# Seventeen Residues on a Regulator: How Side Chains Shape a Nanobody Interface## The surface being covered

The nanobody covers a mixed patch of its target, a GntR family transcriptional regulator. Part of the patch is helical and part is loop. Greasy side chains dominate, with charged and polar ones scattered among them. GntR family proteins are bacterial regulators that bind DNA, and the sequence here may be a single domain of one.

Every structure and every outcome below is a prediction model's opinion of the interface, not a laboratory measurement.

Target sequence: MDPQWDDSVPIYRQLRDRVVAMILEGVLKEGDPLPSVRSVAADFRLNPLTVLKGYQQLVDEQLVEKRRGRGMFVSPGARNALMKDERQRFLEDEWPRISATIQRLGLSQEELQRAAAAAQPQAAWPSATVKGAGSEGESEGEDDERSN

Starting nanobody sequence: DVQLVESGGGSVQAGGSLRLSCAASGKTSSIAGMGWFRQAPGKEREGVAAGLFMYDRTYYADSVKGRFTVSLDNAENTVYLQMNSLKPEDTALYYCAAATLAALLQGFSENYFYWGQGTQVTVSS

Co-folded model of the target and the binder:
Amino acid sequence: MDPQWDDSVPIYRQLRDRVVAMILEGVLKEGDPLPSVRSVAADFRLNPLTVLKGYQQLVDEQLVEKRRGRGMFVSPGARNALMKDERQRFLEDEWPRISATIQRLGLSQEELQRAAAAAQPQAAWPSATVKGAGSEGESEGEDDERSN
Amino acid sequence: DVQLVESGGGSVQAGGSLRLSCAASGKTSSIAGMGWFRQAPGKEREGVAAGLFMYDRTYYADSVKGRFTVSLDNAENTVYLQMNSLKPEDTALYYCAAATLAALLQGFSENYFYWGQGTQVTVSS
Repeated sequence: MDPQWDDSVPIYRQLRDRVVAMILEGVLKEGDPLPSVRSVAADFRLNPLTVLKGYQQLVDEQLVEKRRGRGMFVSPGARNALMKDERQRFLEDEWPRISATIQRLGLSQEELQRAAAAAQPQAAWPSATVKGAGSEGESEGEDDERSN
Repeated sequence: DVQLVESGGGSVQAGGSLRLSCAASGKTSSIAGMGWFRQAPGKEREGVAAGLFMYDRTYYADSVKGRFTVSLDNAENTVYLQMNSLKPEDTALYYCAAATLAALLQGFSENYFYWGQGTQVTVSS
């Protein structure tokens, strides 16, 4: 399998960004171990030092913590900190560009809302942002609790 | 490298239930999760439900939430799909898929999946 790397961005940065996305999407939760440096390096055919460099950046940002002899783990509060930064970056950097495009194209709020309602989530699998409370198995045992 | 063996498909009346299973064999150490896709005639393949082995998490398409339950058996490298309250629109060819570590780190792109041959589920009204 060949991963899809962007040639304009160092691989260690892309790996760091992918782990951040996993935390934001809820695939990795606080206290979870990161996939081992060795496993990632082997699976992606990367130099282990490249993987470690990406992971070390997460440690420097306090999103991940080292546990001596046990590997690296998502830090407490990591997702909340990332969500705050993501909101700020979106509002400061992305939204002005998107707003300018909306104005240039003359798109109305109604058109944008209609497009958003018509868009289906990509048939992404798995997707943490699509979860429902009842589909995580918490209530289904009670609904299906019949003698058999 | 990895072979997926599906079972449990069939025909059932609306409101009925079916249980699918899929076992992985071969180089299973690279598998980070397993799940189910489906494809109805003339439609694109869509994700149905999935789970991750390492983190014990499950995910569902909106159309099946509350009706379908995915579960994983790490010791057997097996995924199950319990399908309850089946509707005619659930009729499709159901594929087992195994997601690699690469899939996890690349946003679960289908290019990083192993695929089963599919098992037909038909729900009559």

Residues are numbered sequentially along each chain, so the nanobody numbers do not follow an antibody scheme.

On the target, the helices offer Leu15, Arg18, Val19, Met22, Ser39, Val40, Asp43 and Phe44. The loops add Met1 to Gln4, the stretch from Val27 to Pro35, and Trp125 with Pro126. Seventeen nanobody residues make the main contacts at the start. In CDR2, Tyr55 and Arg57 reach the loop around Asp32, while Ala50 and Tyr59 sit near Trp125 and Pro126. In CDR3, Leu101, Ala102, Leu104, Leu105 and Gln106 meet the helices, and Tyr112 and Tyr114 touch Met1. This starting nanobody is the first working design; a variant replaces it only when predicted to bind better.

## R57K, A97L and L104T

Is binding to the target preserved in the R57K, A97L, L104T variant?

Result: No, predicted binding is greatly reduced, and the working design stays. In that design, Arg57 forms a salt bridge with the target's Asp32, hydrogen-bonds to the backbone of Val27 and lies against Lys29. Ala97 touches Trp125, and Leu104 sits against Met22 and Val27. The model cannot place the variant reliably, so its new contacts can't be read. Trading greasy Leu104 for a small polar threonine plausibly hurts beside Met22 and Val27, but the three mutations are not separated.

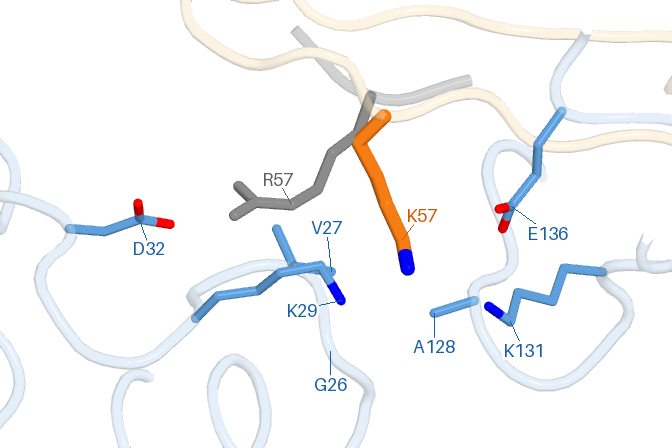
Close-up of R57K, with the variant laid onto the earlier design's pose, near Val27, Lys29 and Asp32 (old side chain gray, new one orange, target residues blue). In every panel, a dashed line is a polar contact in that particular model; the text goes by what most predictions agree on, which may be fewer bonds.

## L105V

Does L105V leave the target bound more firmly than the working design does?

Result: No, less firmly, according to the prediction, so leucine stays at 105. Leu105 is a CDR3 residue that nestles among the target's Arg18, Met22, Val40 and Phe44. The valine variant has no dependable predicted placement. Valine is just as greasy but smaller, so it probably fills this pocket less well.

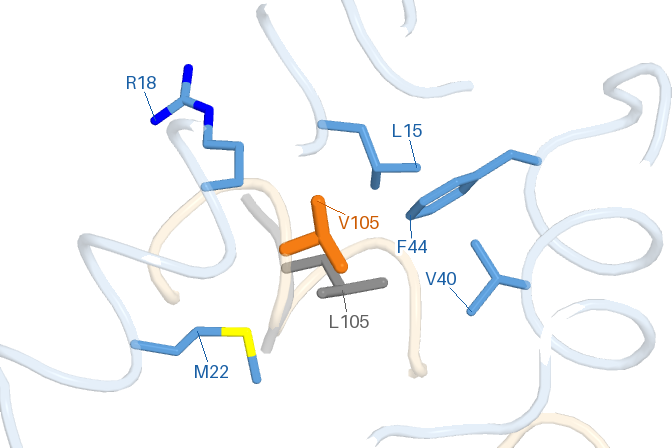
Close-up of L105V beside the target's Leu15, Arg18, Met22, Val40 and Phe44.

## Q106N

Does Q106N weaken or strengthen the grip of this binder on the target?

Result: It strengthens the predicted grip by a large margin, and Asn106 joins the working design. Gln106, in CDR3, rests against the target's Pro3 and Phe44. Asn106 instead hydrogen-bonds to Arg18 and lies against it. The whole pose shifts, and Tyr59 picks up a contact with Val130. A polar partner for Arg18 is a likely part of the gain, though the shift means it may not be all of it.

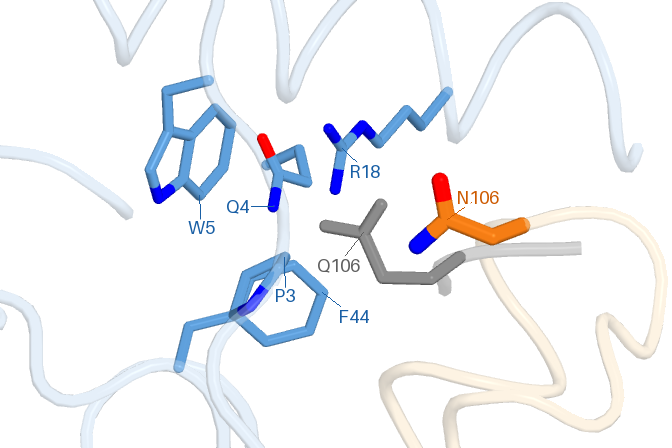
Close-up of Q106N near the target's Pro3, Arg18 and Phe44.

## S30H

Would you keep the S30H variant or drop it?

Result: Either way; predicted binding doesn't shift, and the working design keeps Ser30. This CDR1 serine only grazes the target's Asp43. His30 rests against Asp43 more fully, but Tyr59 loses its contact with Val130. The gain and the loss may roughly offset each other.

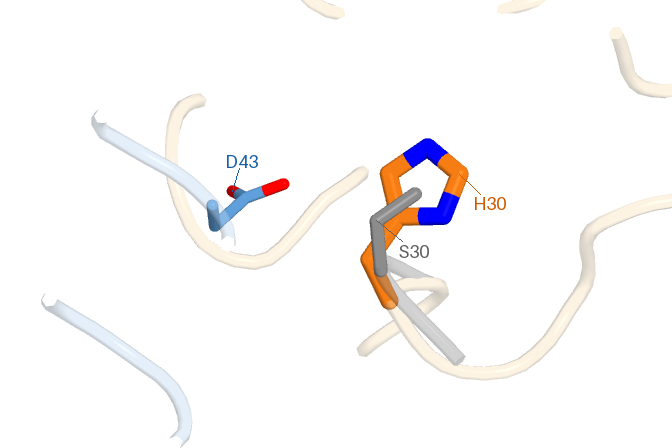
Close-up of S30H beside the target's Asp43.

## Y55R

Is binding to the target preserved in the Y55R variant?

Result: No, it is expected to be much reduced, and Tyr55 stays. In CDR2, Tyr55 lies against the target's Leu28, Asp32 and Pro33, and hydrogen-bonds to the backbone of Pro33. With arginine there, the model offers no trustworthy arrangement to compare. Arginine replaces a neutral aromatic ring with a flexible charged chain, which probably suits Leu28 and Pro33 less well.

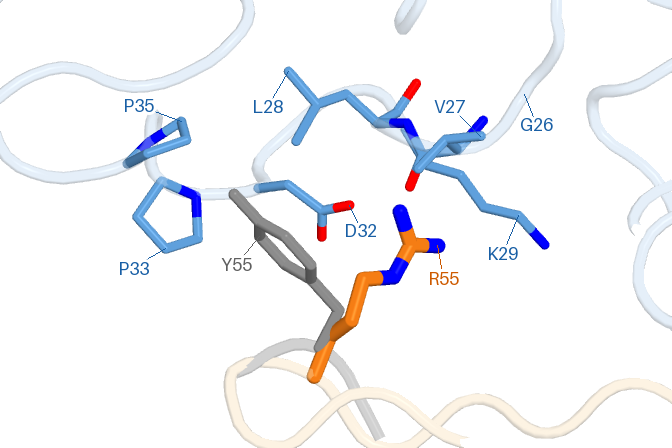
Close-up of Y55R, with the variant laid onto the earlier design's pose, near the target's Leu28, Asp32 and Pro33.

## A50V

With A50V, is the target held more firmly than by the working design?

Result: No, less firmly in the model's view, so the working design keeps Ala50. That small CDR2 residue touches the target's Trp125. Val50 touches both Trp125 and Pro126, while the pose shifts and Arg57 moves away from the like charge of Lys29. On paper neither change looks harmful, so the contacts do not explain this result.

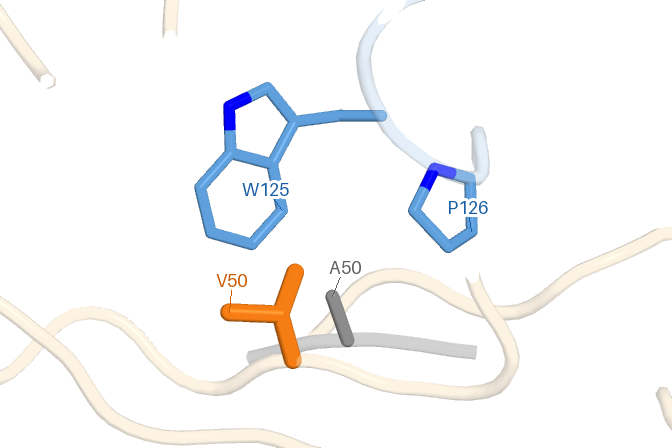
Close-up of A50V beside the target's Trp125 and Pro126.

## Y59L, L101G and N106D

Do Y59L, L101G and N106D together weaken or strengthen the grip on the target?

Result: They weaken it severely, by prediction, and none is carried forward. Tyr59 had touched the target's Pro126 and Val130. Leu101 had sat against Pro35, Ser39, Val40 and Asp43, with a hydrogen bond from its own backbone to Asp43. Asn106 had held Arg18. The variant's placement is too uncertain to show what replaces these contacts. L101G removes an entire greasy side chain, a plausible cost, but the shares of the three mutations remain unknown.

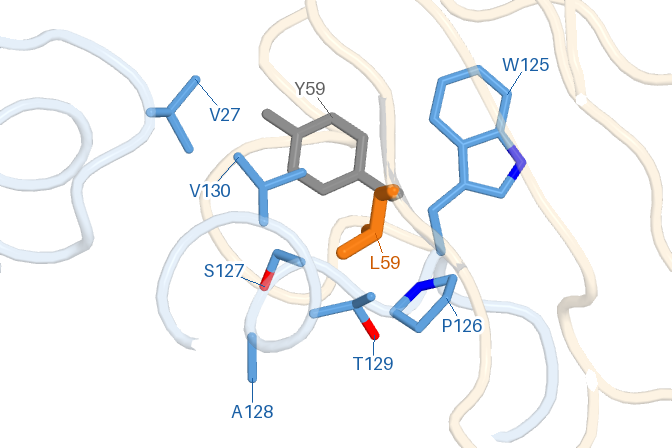
Close-up of Y59L, with the variant laid onto the earlier design's pose, near the target's Trp125, Pro126 and Val130.

## A102Q

Would you keep the A102Q variant or drop it?

Result: Keep it; binding is predicted to improve, and Gln102 enters the working design. Ala102, in CDR3, touches the target's Phe44 and hydrogen-bonds to Asp43 through its own backbone. Gln102 keeps both contacts. Its side chain adds hydrogen bonds to Gln4 and to the backbone of Asp43. Asn106 also gains a bond to Gln4, though it no longer lies against Arg18, and Tyr112 leaves Met1 and Pro3. The longer polar side chain probably helps by reaching partners that alanine cannot.

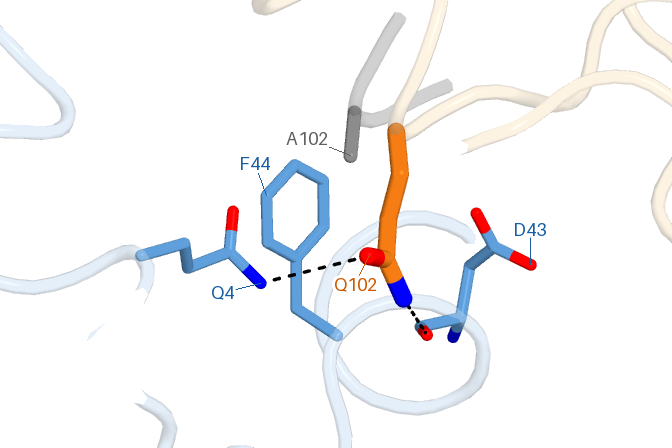
Close-up of A102Q near the target's Gln4, Asp43 and Phe44.

## D56L, Q102L and L105F

Is binding to the target preserved in the D56L, Q102L, L105F variant?

Result: Preserved and improved, the model predicts, so all three mutations are carried forward. Residue 56, in CDR2, has no steady target contact before or after. Leu102 gives up the hydrogen bonds of Gln102 and rests against Met1, Pro3 and Phe44. Phe105 keeps Leu105's contacts with Met22, Val40 and Phe44 and adds Leu15, Arg18 and Pro35. Thr100, Tyr112 and Tyr114 now touch Met1. Phenylalanine's larger greasy surface is a likely contributor, but the mutations came together.

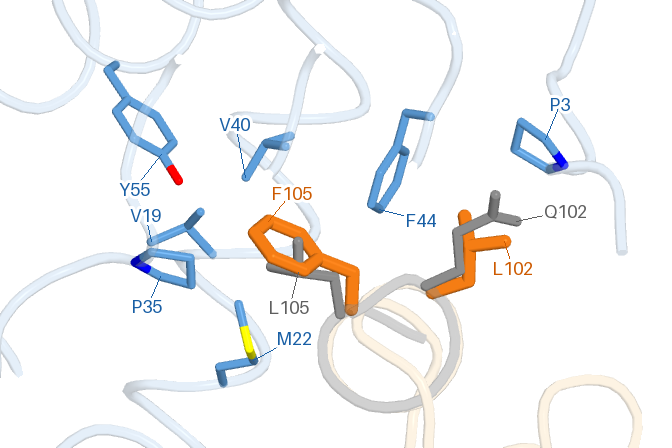
Close-up of Q102L and L105F near the target's Pro3, Met22, Val40 and Phe44.

## G35Y

Does G35Y grip the target more firmly than the working design?

Result: No, less firmly by prediction, and Gly35 remains. This CDR1 glycine only brushes the target's Trp125. Tyr35 reaches Pro126, but the pose shifts: Ala99 and Phe113 lose Trp125, and Met54 loses Pro33. The bulky ring probably costs its neighbors more than it earns.

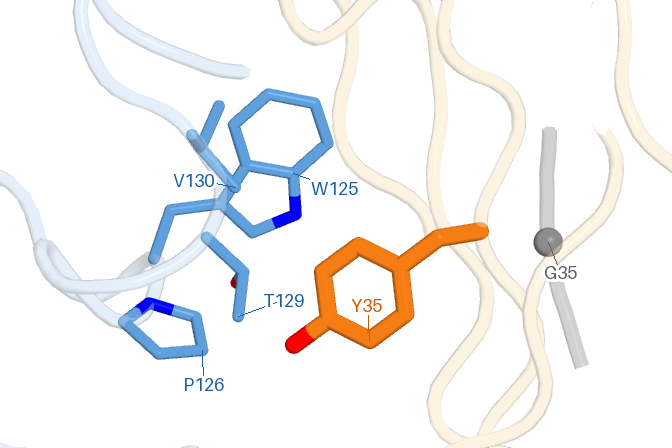
Close-up of G35Y near the target's Trp125, Pro126 and Val130.

## S30H, L102Q and N111E

What do S30H, L102Q and N111E together do to the binder's grip: weaken it or strengthen it?

Result: Neither; the predicted grip is essentially unchanged, and the working design stays as it is. His30 again settles against the target's Asp43. Gln102 recovers its hydrogen bonds to Gln4 and Asp43, and Asn106 regains one to Gln4. In exchange, Leu102's contacts with Met1 and Pro3 go, as do those of Thr100, Tyr112 and Tyr114 with Met1. Glu111 loses a faint touch on Met1. Polar gains and greasy losses may balance here.

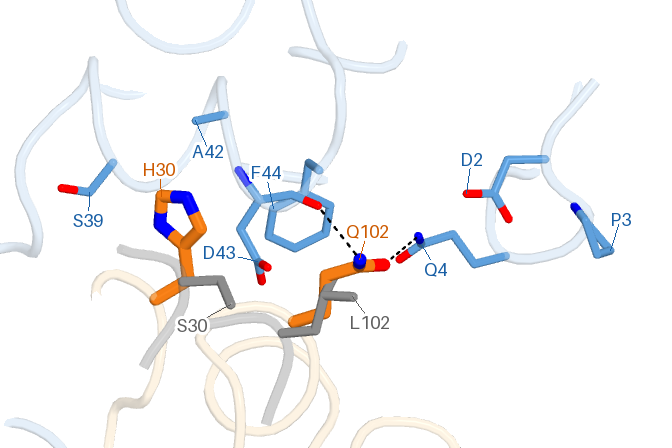
Close-up of S30H and L102Q near the target's Pro3, Gln4, Asp43 and Phe44.

## A99P, F105Y and Y114M

Would you keep the A99P, F105Y, Y114M variant or drop it?

Result: Drop it; predicted binding suffers badly, and the working design is unchanged. Pro99 still touches the target's Trp125, as Ala99 did. Tyr105 keeps all of Phe105's contacts, adds Val19 and hydrogen-bonds to the target's own Tyr55. Met114 loses the contact Tyr114 had with Met1. That single loss seems too small to account for so large a drop, so the contacts leave the result unexplained.

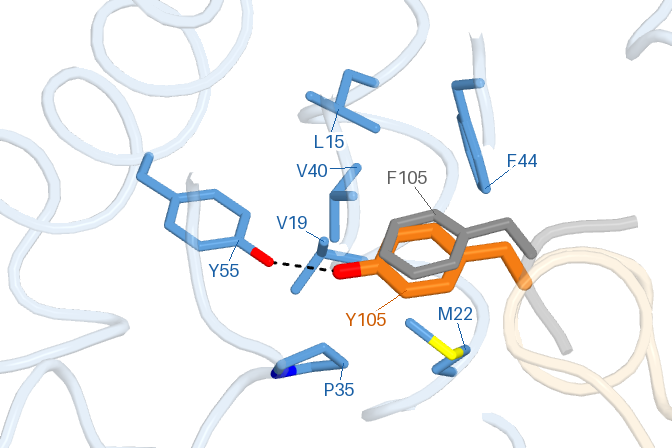
Close-up of F105Y near the target's Met22, Val40, Phe44 and Tyr55.

## L56D

Is binding to the target preserved in the L56D variant?

Result: Yes, essentially preserved, as far as the model can tell; the working design keeps Leu56. Neither side chain has a steady target contact, and the one change is that Arg57 again comes near the like charge of Lys29. With so little contact at this position, a neutral outcome is unsurprising. It also suggests that D56L added little to the earlier gain.

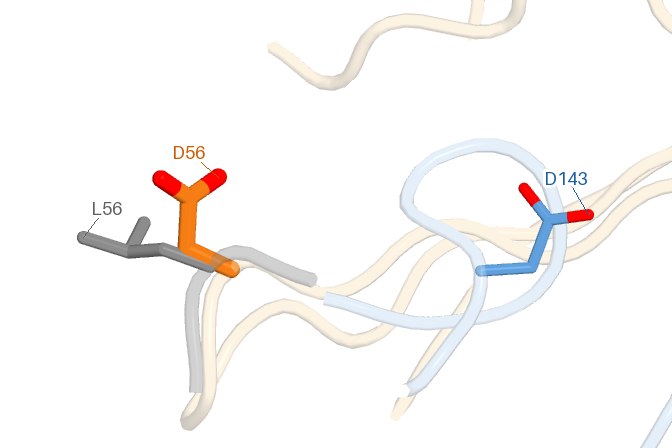
Close-up of L56D, with the target's Asp143 drawn.

## S30R, Y55W and L56F

Do S30R, Y55W and L56F together leave the target more firmly bound than before?

Result: No, less firmly, the prediction says, and none is adopted. Arg30 grazes the target's Asp43 just as Ser30 did. Trp55 keeps every listed contact of Tyr55, including the hydrogen bond to the backbone of Pro33. Phe56 has no steady contact, and Phe37 even gains Ala124 as the pose shifts. The contacts give no reason for the decline, and no one mutation can be blamed.

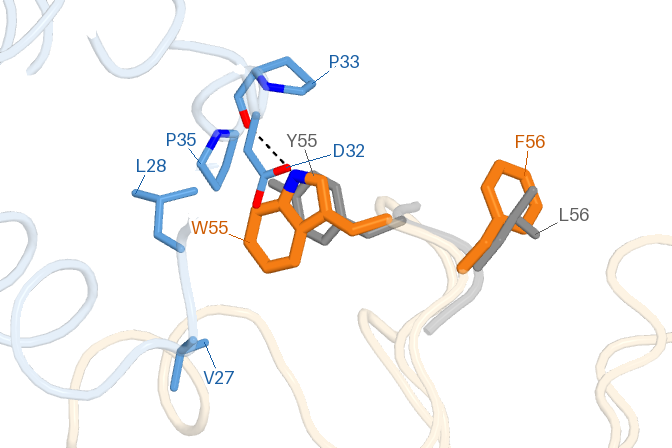
Close-up of Y55W and L56F, with the old binder laid onto the new pose, near the target's Leu28, Asp32 and Pro33.

## T58H, Y59I and Y114F

Do T58H, Y59I and Y114F strengthen this binder's hold on the target, or weaken it?

Result: They weaken it, by prediction, and the working design is kept. Ile59 still touches the target's Pro126, as Tyr59 did, and Phe114 still touches Met1. His58 loses only Thr58's light brush with Gly141. The pose shifts, with Phe37 gaining Ala124 and Ala50 gaining Pro126, while Arg57 nears Lys29's like charge. These contacts do not clearly account for the drop.

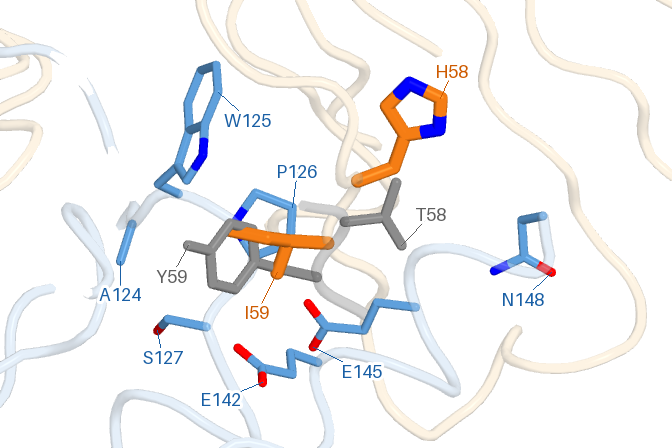
Close-up of T58H and Y59I near the target's Trp125, Pro126 and Glu142.

## Y55H

Would you keep the Y55H variant or drop it?

Result: Drop it; binding is predicted to suffer, and Tyr55 stays. His55 holds on to the target's Asp32 but loses Leu28, Pro33 and the hydrogen bond to Pro33's backbone. Histidine's smaller, more polar ring is probably a poorer match for this greasy stretch of loop.

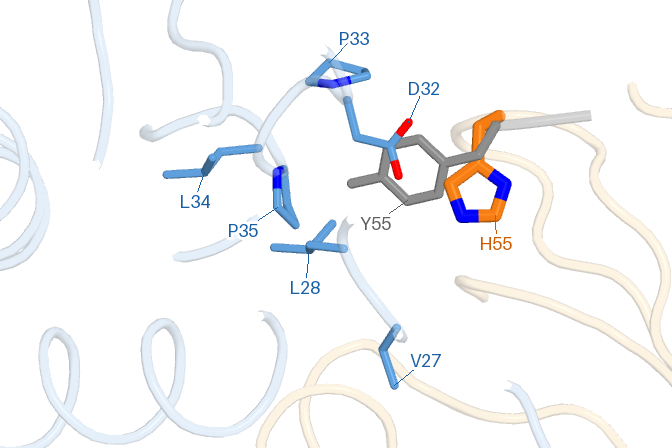
Close-up of Y55H near the target's Leu28, Asp32 and Pro33.

## L56P, R57N and L102P

Is binding to the target preserved in the L56P, R57N, L102P variant?

Result: No, it is strongly reduced in the model's estimate, and all three mutations are left out. Arg57 had its salt bridge with the target's Asp32, and Leu102 had its contacts with Met1, Pro3 and Phe44. The variant cannot be placed with any assurance. Asparagine carries no charge and so cannot keep the salt bridge, a likely cost, although the two prolines may matter as well.

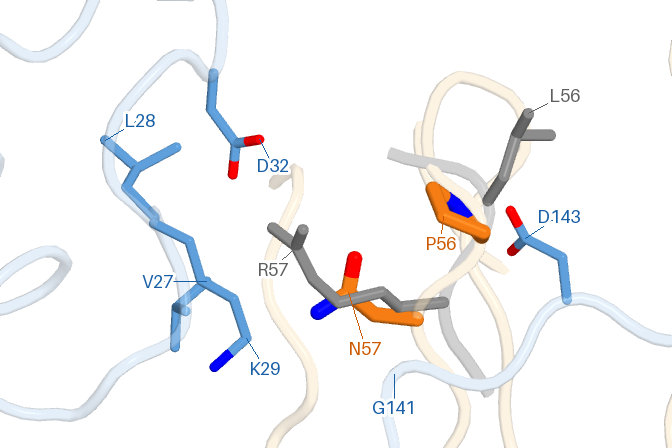
Close-up of L56P and R57N, with the variant laid onto the earlier design's pose, near the target's Val27, Lys29 and Asp32.

## The best design

The best design overall is the variant that brought in D56L, Q102L and L105F on top of Q106N. Relative to the start it carries D56L, A102L, L105F and Q106N, and it is predicted to bind far better.

Final nanobody sequence: DVQLVESGGGSVQAGGSLRLSCAASGKTSSIAGMGWFRQAPGKEREGVAAGLFMYLRTYYADSVKGRFTVSLDNAENTVYLQMNSLKPEDTALYYCAAATLLALFNGFSENYFYWGQGTQVTVSS

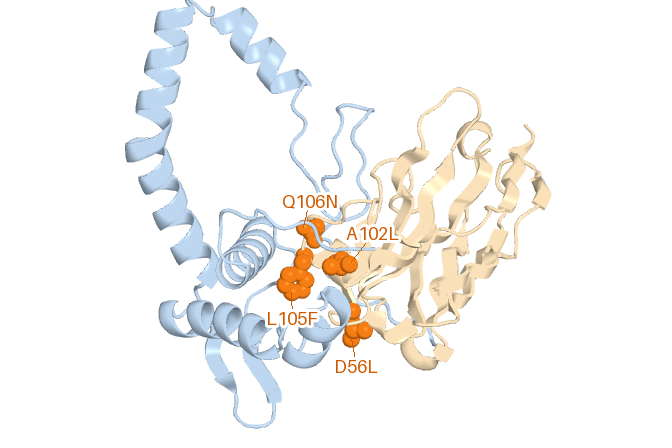
The whole final complex, with the target in pale blue, the binder in pale orange and the side chains that differ from the start as orange spheres.

## What this target wants from a binder

The predictions favor a large greasy side chain at binder position 105, where the target's Leu15, Met22, Val40 and Phe44 form a pocket. Valine fares worse than leucine, and phenylalanine arrives with a gain, though in company. Tyrosine there appears only in a failing trio, so its own effect is open.

At 106, asparagine beside the target's Arg18 is the clearest single improvement. Aspartate was tried only alongside other mutations. Position 102 tolerates two solutions: glutamine, bonding to Gln4 and Asp43, or leucine, resting against Met1, Pro3 and Phe44. Proline there came only in a failing trio.

In CDR2, the predictions favor keeping Tyr55 against Leu28, Asp32 and Pro33. Arginine and histidine each do worse alone, and tryptophan does worse in a trio. Keeping Arg57 opposite Asp32 also looks prudent, since both variants that replace it fall far, but neither isolates it. The same caution applies to Tyr59 near Pro126.

Near Trp125, small residues seem best left small: A50V and G35Y each lower predicted binding despite adding a contact with Pro126. Positions 30 and 56 carry little of the interface, as S30H and L56D alone change almost nothing. The broader lesson is to avoid counting contacts in isolation, because a new one can come with a weaker predicted interface overall.